Designing a Minibinder Against RecX

A protein surface that mixes greasy side chains with lysines and arginines poses a double problem. A binder has to cover the nonpolar parts closely enough to exclude water, yet avoid burying a charge without a partner. Our example is a largely helical site of this kind on the regulatory protein RecX from Bacteroidales, approached with a 74-residue minibinder. All the structures and binding changes here are a computational model's predictions, and none has been observed in an experiment.

The target sequence: MTNRPPRKPISPTAALNKAAALCARSEQASGDIYAKLTGWGLTTEEADGVMKQLISENYLNDERYARAYCRDKMRFNGWGRIKVAFMLKSKGIGKSHIEAVLAEVNEEEYIATLRRLLQAKWRDVRGKEPMQARASMMRFAASRGFEPNVFYPVIDEVMGGDSDA

The starting binder: DESFATLAELIYIAKFSLEEFGKMDEKEKPMLIEFLRTLKADLREAYKNEDEENKEIIEKLFKIAEELIKMLKQ

Each step applies one or more edits to the running best, which at first is the starting binder. Edits are always in the binder, and every residue we name with a number above 74 belongs to the target. The starting binder has no reliably predicted position on RecX, so we begin without contacts to reason from.

The first step is I13->E + E28->K + F35->Y, and predicted binding moves downward. The edits put a charge in place of a nonpolar side chain in helix 1, and reverse a charge and add a hydroxyl in helix 2. Neither version docks convincingly, so contacts cannot explain the loss, and the edits are dropped.

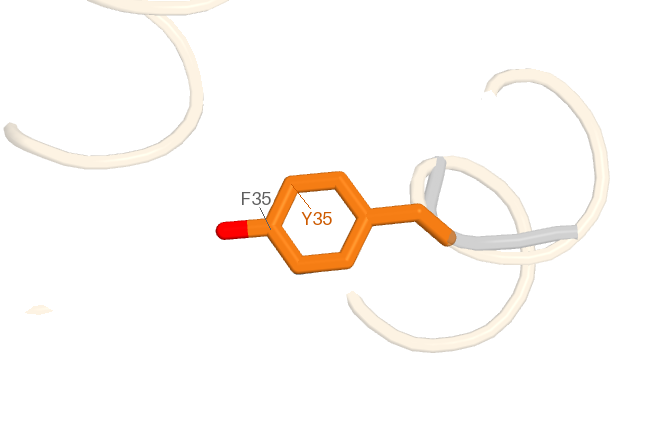
Close-up of F35->Y with the old binder laid onto the new pose, the old side chain gray and the new one orange; target residues, blue in these views, are too distant to be drawn here. Dashes in these pictures mark polar contacts in a single prediction; the discussion ignores those that don't recur across predictions.

Introduced into this binder, L10->F + E28->K + E34->H is a predicted setback. Helix 1 gains an aromatic ring and helix 2 gives up two acidic side chains. Making the binder more positive could be unhelpful near a basic surface, but with the placement still uncertain that is only a guess. We keep the starting sequence.

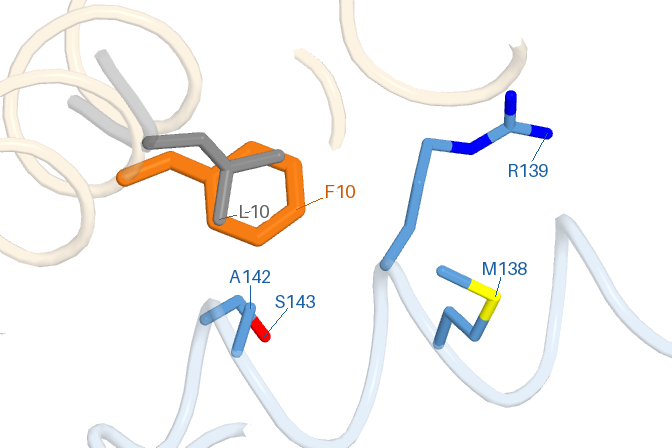
L10->F beside target residues M138, R139, A142 and S143.

In terms of predicted binding, T6->Q is neither a gain nor a loss. A short polar side chain in helix 1 becomes a longer one, no dependable interface emerges, and the edit is not kept.

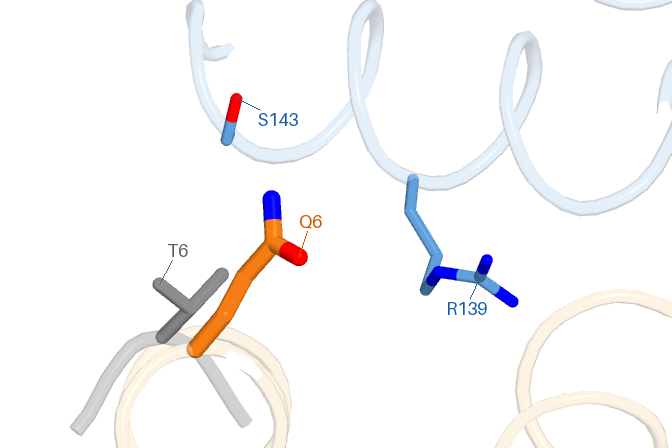
T6->Q beside target residues R139 and S143.

In this model, L10->M + F16->V + F35->M appears to leave the binder worse at binding the target. All three positions stay nonpolar, though two lose their aromatic rings. Without a trustworthy complex we cannot tell which change matters, and the set is discarded.

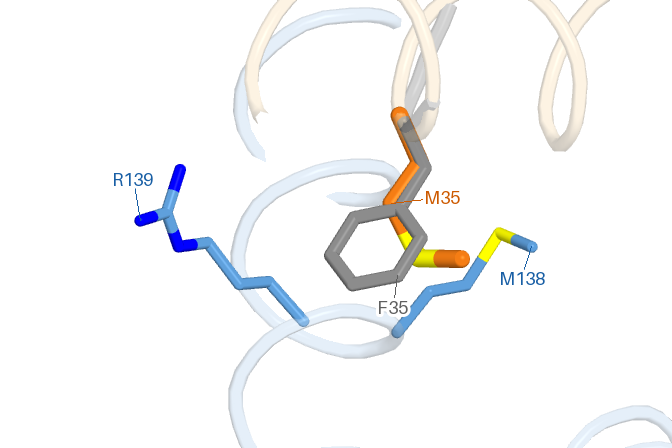
F35->M near target residues M138 and R139, with the old binder laid onto the new pose.

The combination E9->K + E34->Y + L39->Y is predicted to disfavor binding. It again removes negative charge, and it adds two bulky rings to helix 2. The binder still finds no definite position, so the cause remains open and the running best stands.

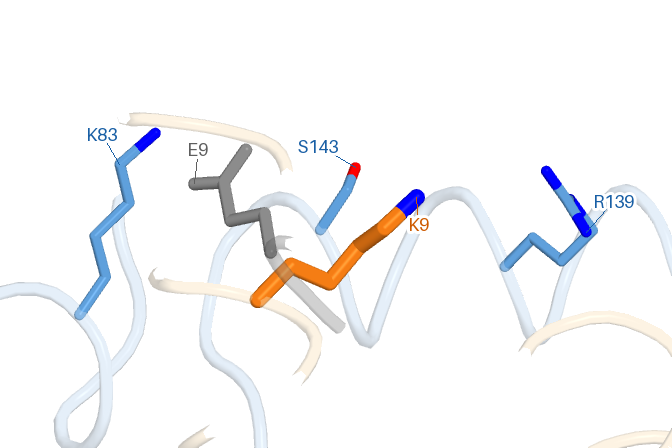
E9->K beside target residues K83, R139 and S143.

Next comes F35->I, and predicted binding moves in neither direction. Trading a ring in helix 2 for a branched aliphatic group leaves the docking as uncertain as before. The binder retains F35.

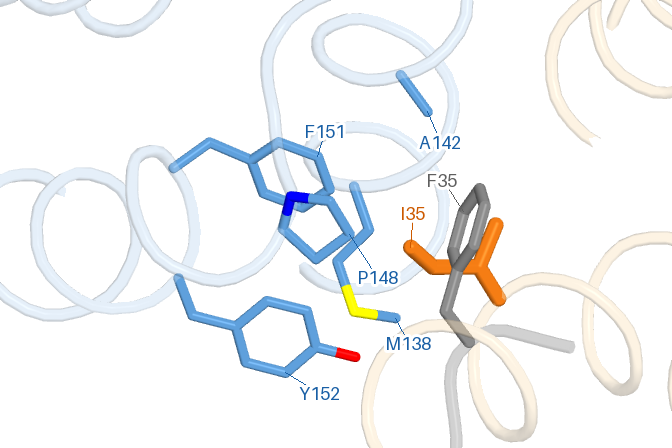
F35->I beside target residues M138, A142, P148, F151 and Y152.

Introduced into the binder's loop, F21->K is a neutral change in the prediction, and it is not kept. Replacing a ring with a charge is chemically drastic, but a binder with no settled interface may have little to lose.

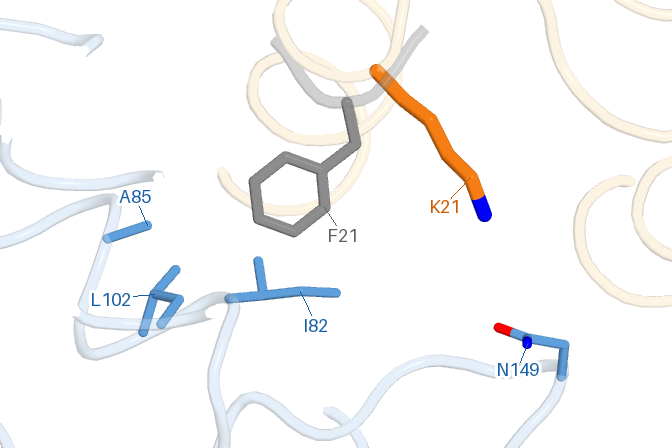
F21->K beside target residues I82, A85, L102 and N149.

As for computed binding, E9->D is level with the running best. This helix 1 side chain keeps its charge and shortens by one carbon. There are still no reliable contacts to compare, and E9 stays.

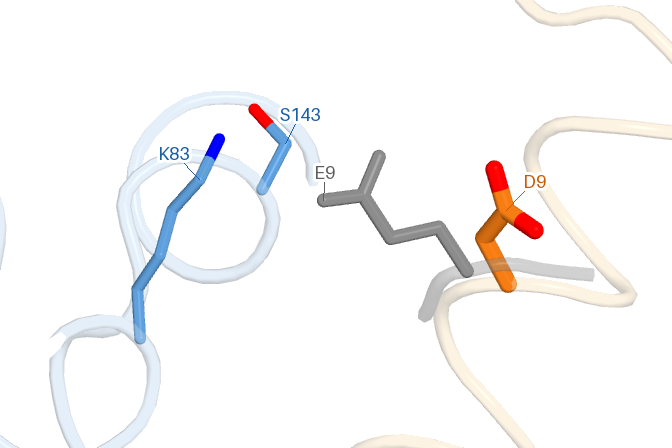
E9->D beside target residues K83 and S143.

In this model, I13->L appears to leave the binder far better at binding the target. A well-defined complex now appears, with L13 in helix 1 packed against the target's I82 and F86. Leucine and isoleucine are isomers, so the difference lies in shape. Isoleucine branches right next to the backbone, whereas leucine branches one carbon farther out and sits more comfortably in a helix. We can infer that leucine fits this nonpolar patch better, steadies the helix, or both. Because the edit is made alone, it earns the credit, and this design becomes the running best.

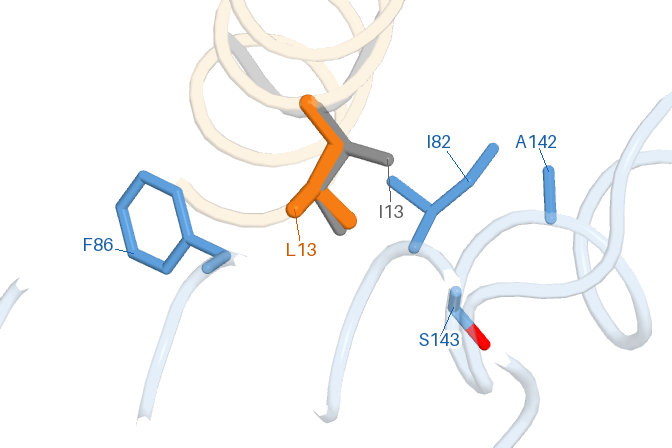
I13->L beside target residues I82, F86, A142 and S143.

Within the binding region, F16->H + E20->S + M31->S is predicted to disfavor binding strongly. Before the edits, F16 lies against the target's A85, F86 and K89. E20 rests on K89, forms a salt bridge with it, and makes a backbone hydrogen bond with K95. Across in helix 2, M31 covers P148, N149 and Y152. Afterward the model can no longer place the binder with confidence. Smaller, polar replacements plausibly strip away nonpolar cover and charge pairing together, although we cannot apportion the damage. All three original residues stay.

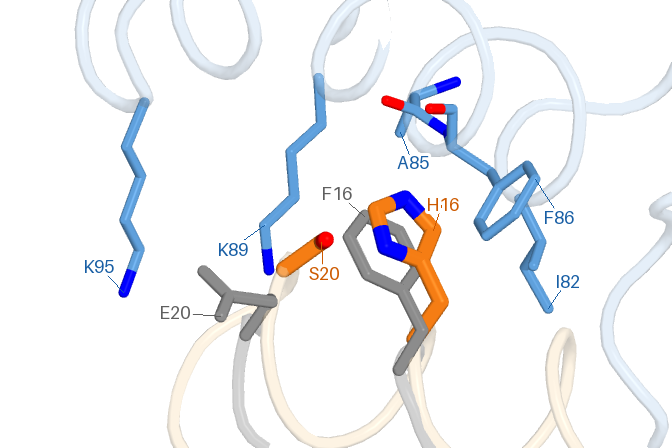
F16->H + E20->S beside target residues I82, A85, F86, K89 and K95.

With T38->L, predicted binding moves upward. The threonine in helix 2 contacts only the target's M138, while the leucine reaches A135 as well. A larger, fully nonpolar side chain probably covers this patch better, and leucine is also the better helix former. The binder's F35 stops packing against Y152, yet the net result is a gain, so L38 is carried forward.

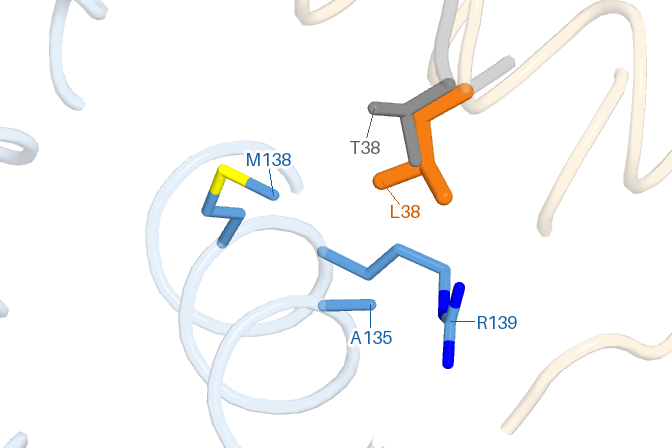
T38->L beside target residues A135, M138 and R139.

Introduced into the running best, S3->M + E34->M + L39->I is a large predicted setback. Positions 3 and 39 have no steady target contact beforehand; now M3 leans on R139 and I39 just grazes it. Meanwhile the binder's E2 loses both its packing and its salt bridge with R139. M34 keeps the contact that E34 has with Y152 but cannot pair with R134. Leaving these arginines without their acidic partners may contribute, as may a branched isoleucine in helix 2, but no single cause is established. The set is rejected, a reminder that new contacts need not mean a better design.

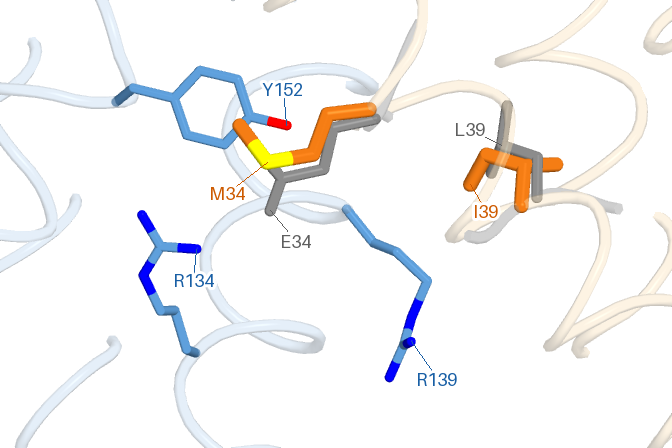
E34->M + L39->I beside target residues R134, R139 and Y152.

In terms of predicted binding, D25->T + L32->M + F35->L is an improvement over the running best. Loop position 25 has no lasting contact in either form. L32 only brushes the target's P148, whereas the longer, flexible M32 packs against it. L35 keeps the phenylalanine's contact with A142 and its backbone hydrogen bond with Y152, but gives up M138 and F151. Elsewhere, the binder's L38 gains contact with R139 and L10 loses it. Helix 2 may be settling more comfortably against the target, though none of the edits is tested alone. All three are carried forward.

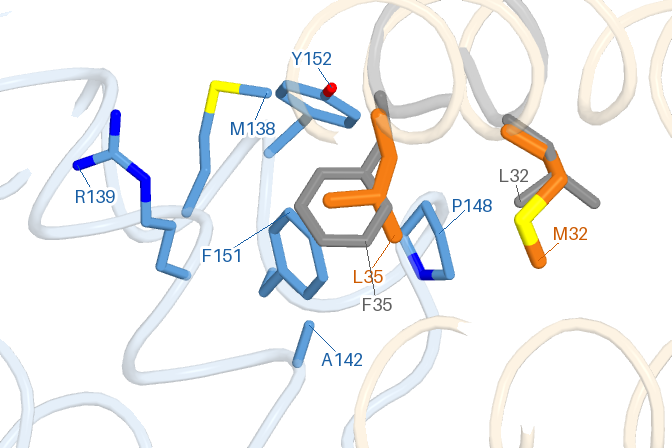
F35->L + L32->M beside target residues M138, R139, A142, P148, F151 and Y152.

In this model, L10->I + F16->Y + P30->E appears to leave the binder better at binding the target. I10 keeps the leucine's contacts with A142 and S143 and adds R139. Y16 preserves the ring's packing on A85, F86 and K89, and adds a hydrogen bond to the backbone of A85. Position 30 makes no steady contact before or after, although removing a proline may stabilize helix 2. The binder's L13 now also touches K83, and E20 exchanges its backbone hydrogen bond with K95 for a salt bridge. Any of these could contribute, and the whole set enters the running best.

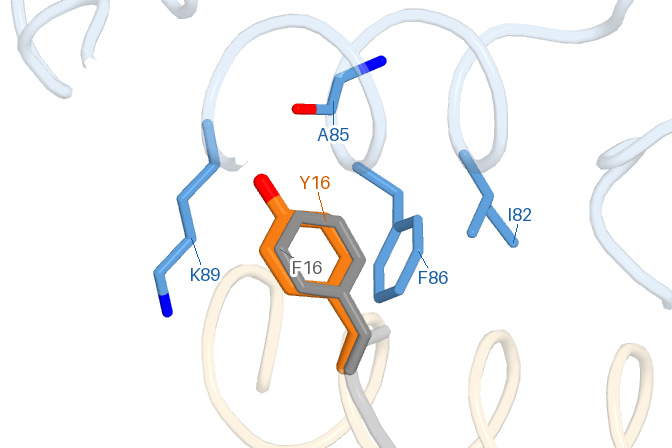
F16->Y beside target residues I82, A85, F86 and K89.

The set E9->D + F21->L + L35->M has a neutral predicted influence on binding. The shorter D9 loses the salt bridge that E9 makes with K83, and L21 touches I82 in place of the A85 and L102 reached by F21. L35, which by now contacts M138 as well as A142, becomes a methionine that packs on M138, P148, F151 and Y152 and retains the backbone hydrogen bond. Among the other binder residues, L39 gains M138, L38 loses A135, E20 loses its salt bridge with K95, and M31 loses a backbone hydrogen bond with Y152. Gains and losses may cancel, and we keep the running best.

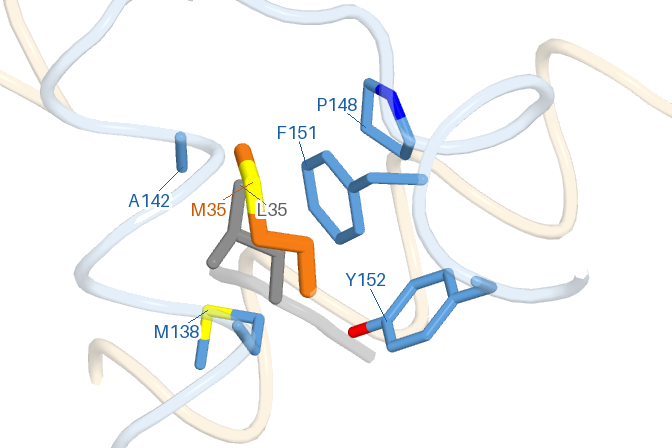
L35->M beside target residues M138, A142, P148, F151 and Y152.

After S17->A + E28->Q + R37->N, predicted binding holds steady. Alanine contacts the target's I82 just as serine does, and glutamine rests on N149 just as glutamate does. Position 37 has no steady contact either way, and the binder's F21 picks up I82. The serine hydroxyl and the two charges seem to add little here, and the edits are not adopted.

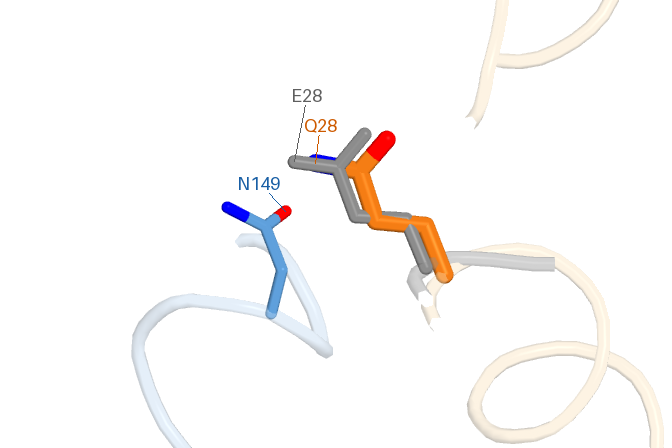
E28->Q beside target residue N149.

Introduced together, Y16->F + E34->M + E45->M is a neutral change for predicted binding. F16 keeps the ring contacts but loses the hydrogen bond to A85. M34 stays on Y152 while losing M138 and the salt bridge with R134, and position 45 has no steady contact in either form. The binder's E20 returns to a backbone hydrogen bond with K95 in place of the salt bridge and packs on K89, while L38 loses R139. The set is not kept, but it refines two earlier readings. The hydroxyl of Y16 appears dispensable, and E34->M alone is unlikely to explain the large loss in step twelve.

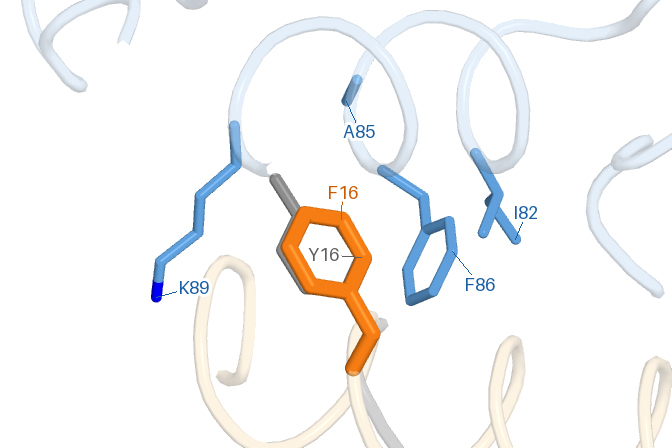
Y16->F beside target residues I82, A85, F86 and K89.

In terms of predicted binding, E28->Q on its own neither gains nor loses ground. Both side chains pack against the target's N149, which suggests that this contact does not depend on charge. E28 remains.

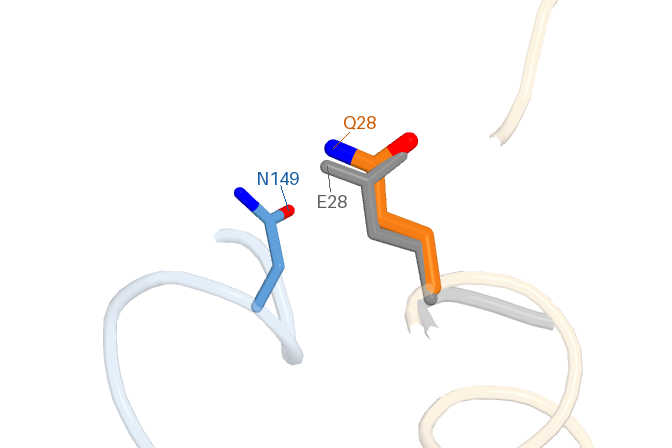
E28->Q beside target residue N149.

In this model, T6->Q, now made in a binder with a defined interface, appears to leave it no better or worse at binding the target. Threonine only skims S143 and the longer glutamine packs against it, but the binder's E2 and L38 both stop packing on R139. The exchange seems to bring no net benefit, and T6 stays.

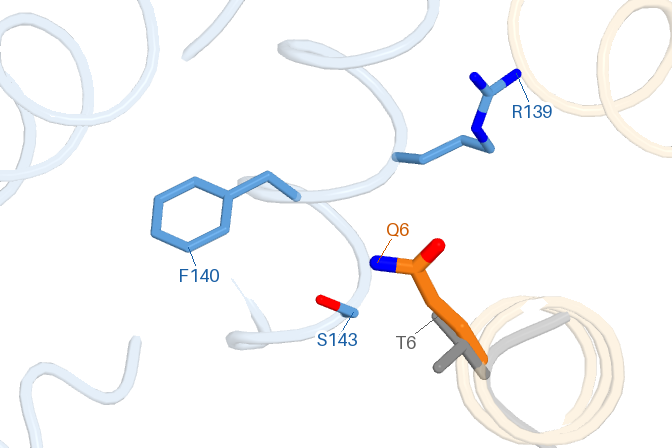
T6->Q beside target residues R139, F140 and S143.

The best design overall is the one from step fourteen. It carries L10->I + I13->L + F16->Y + D25->T + P30->E + L32->M + F35->L + T38->L, has a confidently modelled interface, and is predicted to bind far better than the starting binder.

Its sequence: DESFATLAEIIYLAKYSLEEFGKMTEKEKEMMIELLRLLKADLREAYKNEDEENKEIIEKLFKIAEELIKMLKQ

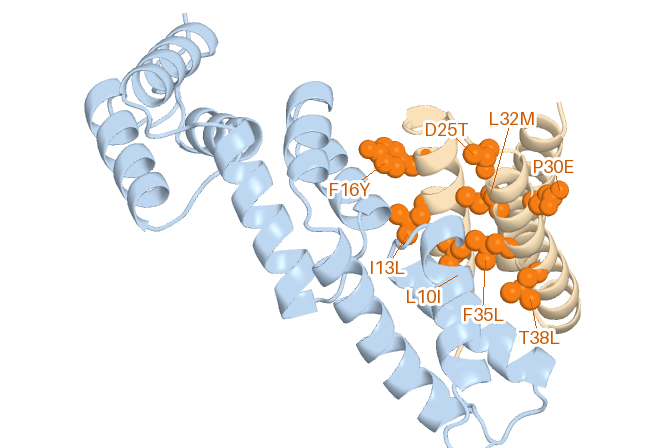
The whole final complex, with the target pale blue, the binder pale orange and the side chains that differ from the start shown as orange spheres.

What the predictions favor against this target is well-fitted nonpolar packing from both binder helices. The clearest preferences, each shown by a lone edit, are leucine at position 13 against the target's I82, K83 and F86, and leucine at 38 against A135, M138 and R139. Position 16 suits a phenylalanine or tyrosine ring over A85, F86 and K89. With evidence only from grouped edits, the best design also places I10 on R139, A142 and S143, F21 on A85 and L102, M31 on P148, N149 and Y152, M32 on P148, and L35 on M138 and A142.

Around this core, the favored design meets the target's positive charges with acids: E2 and D42 with R139, E9 with K83, E20 with K89 and K95, and E34 with R134. The pairings at 9 and 34 can be lost in combinations that come out neutral, so neither appears essential, and position 28 accepts glutamine as readily as glutamate. The predictions argue against returning to isoleucine at 13 or threonine at 38, against making positions 16, 20 and 31 smaller and polar together, and against the combination S3->M + E34->M + L39->I, which leaves R134 and R139 without their glutamate partners.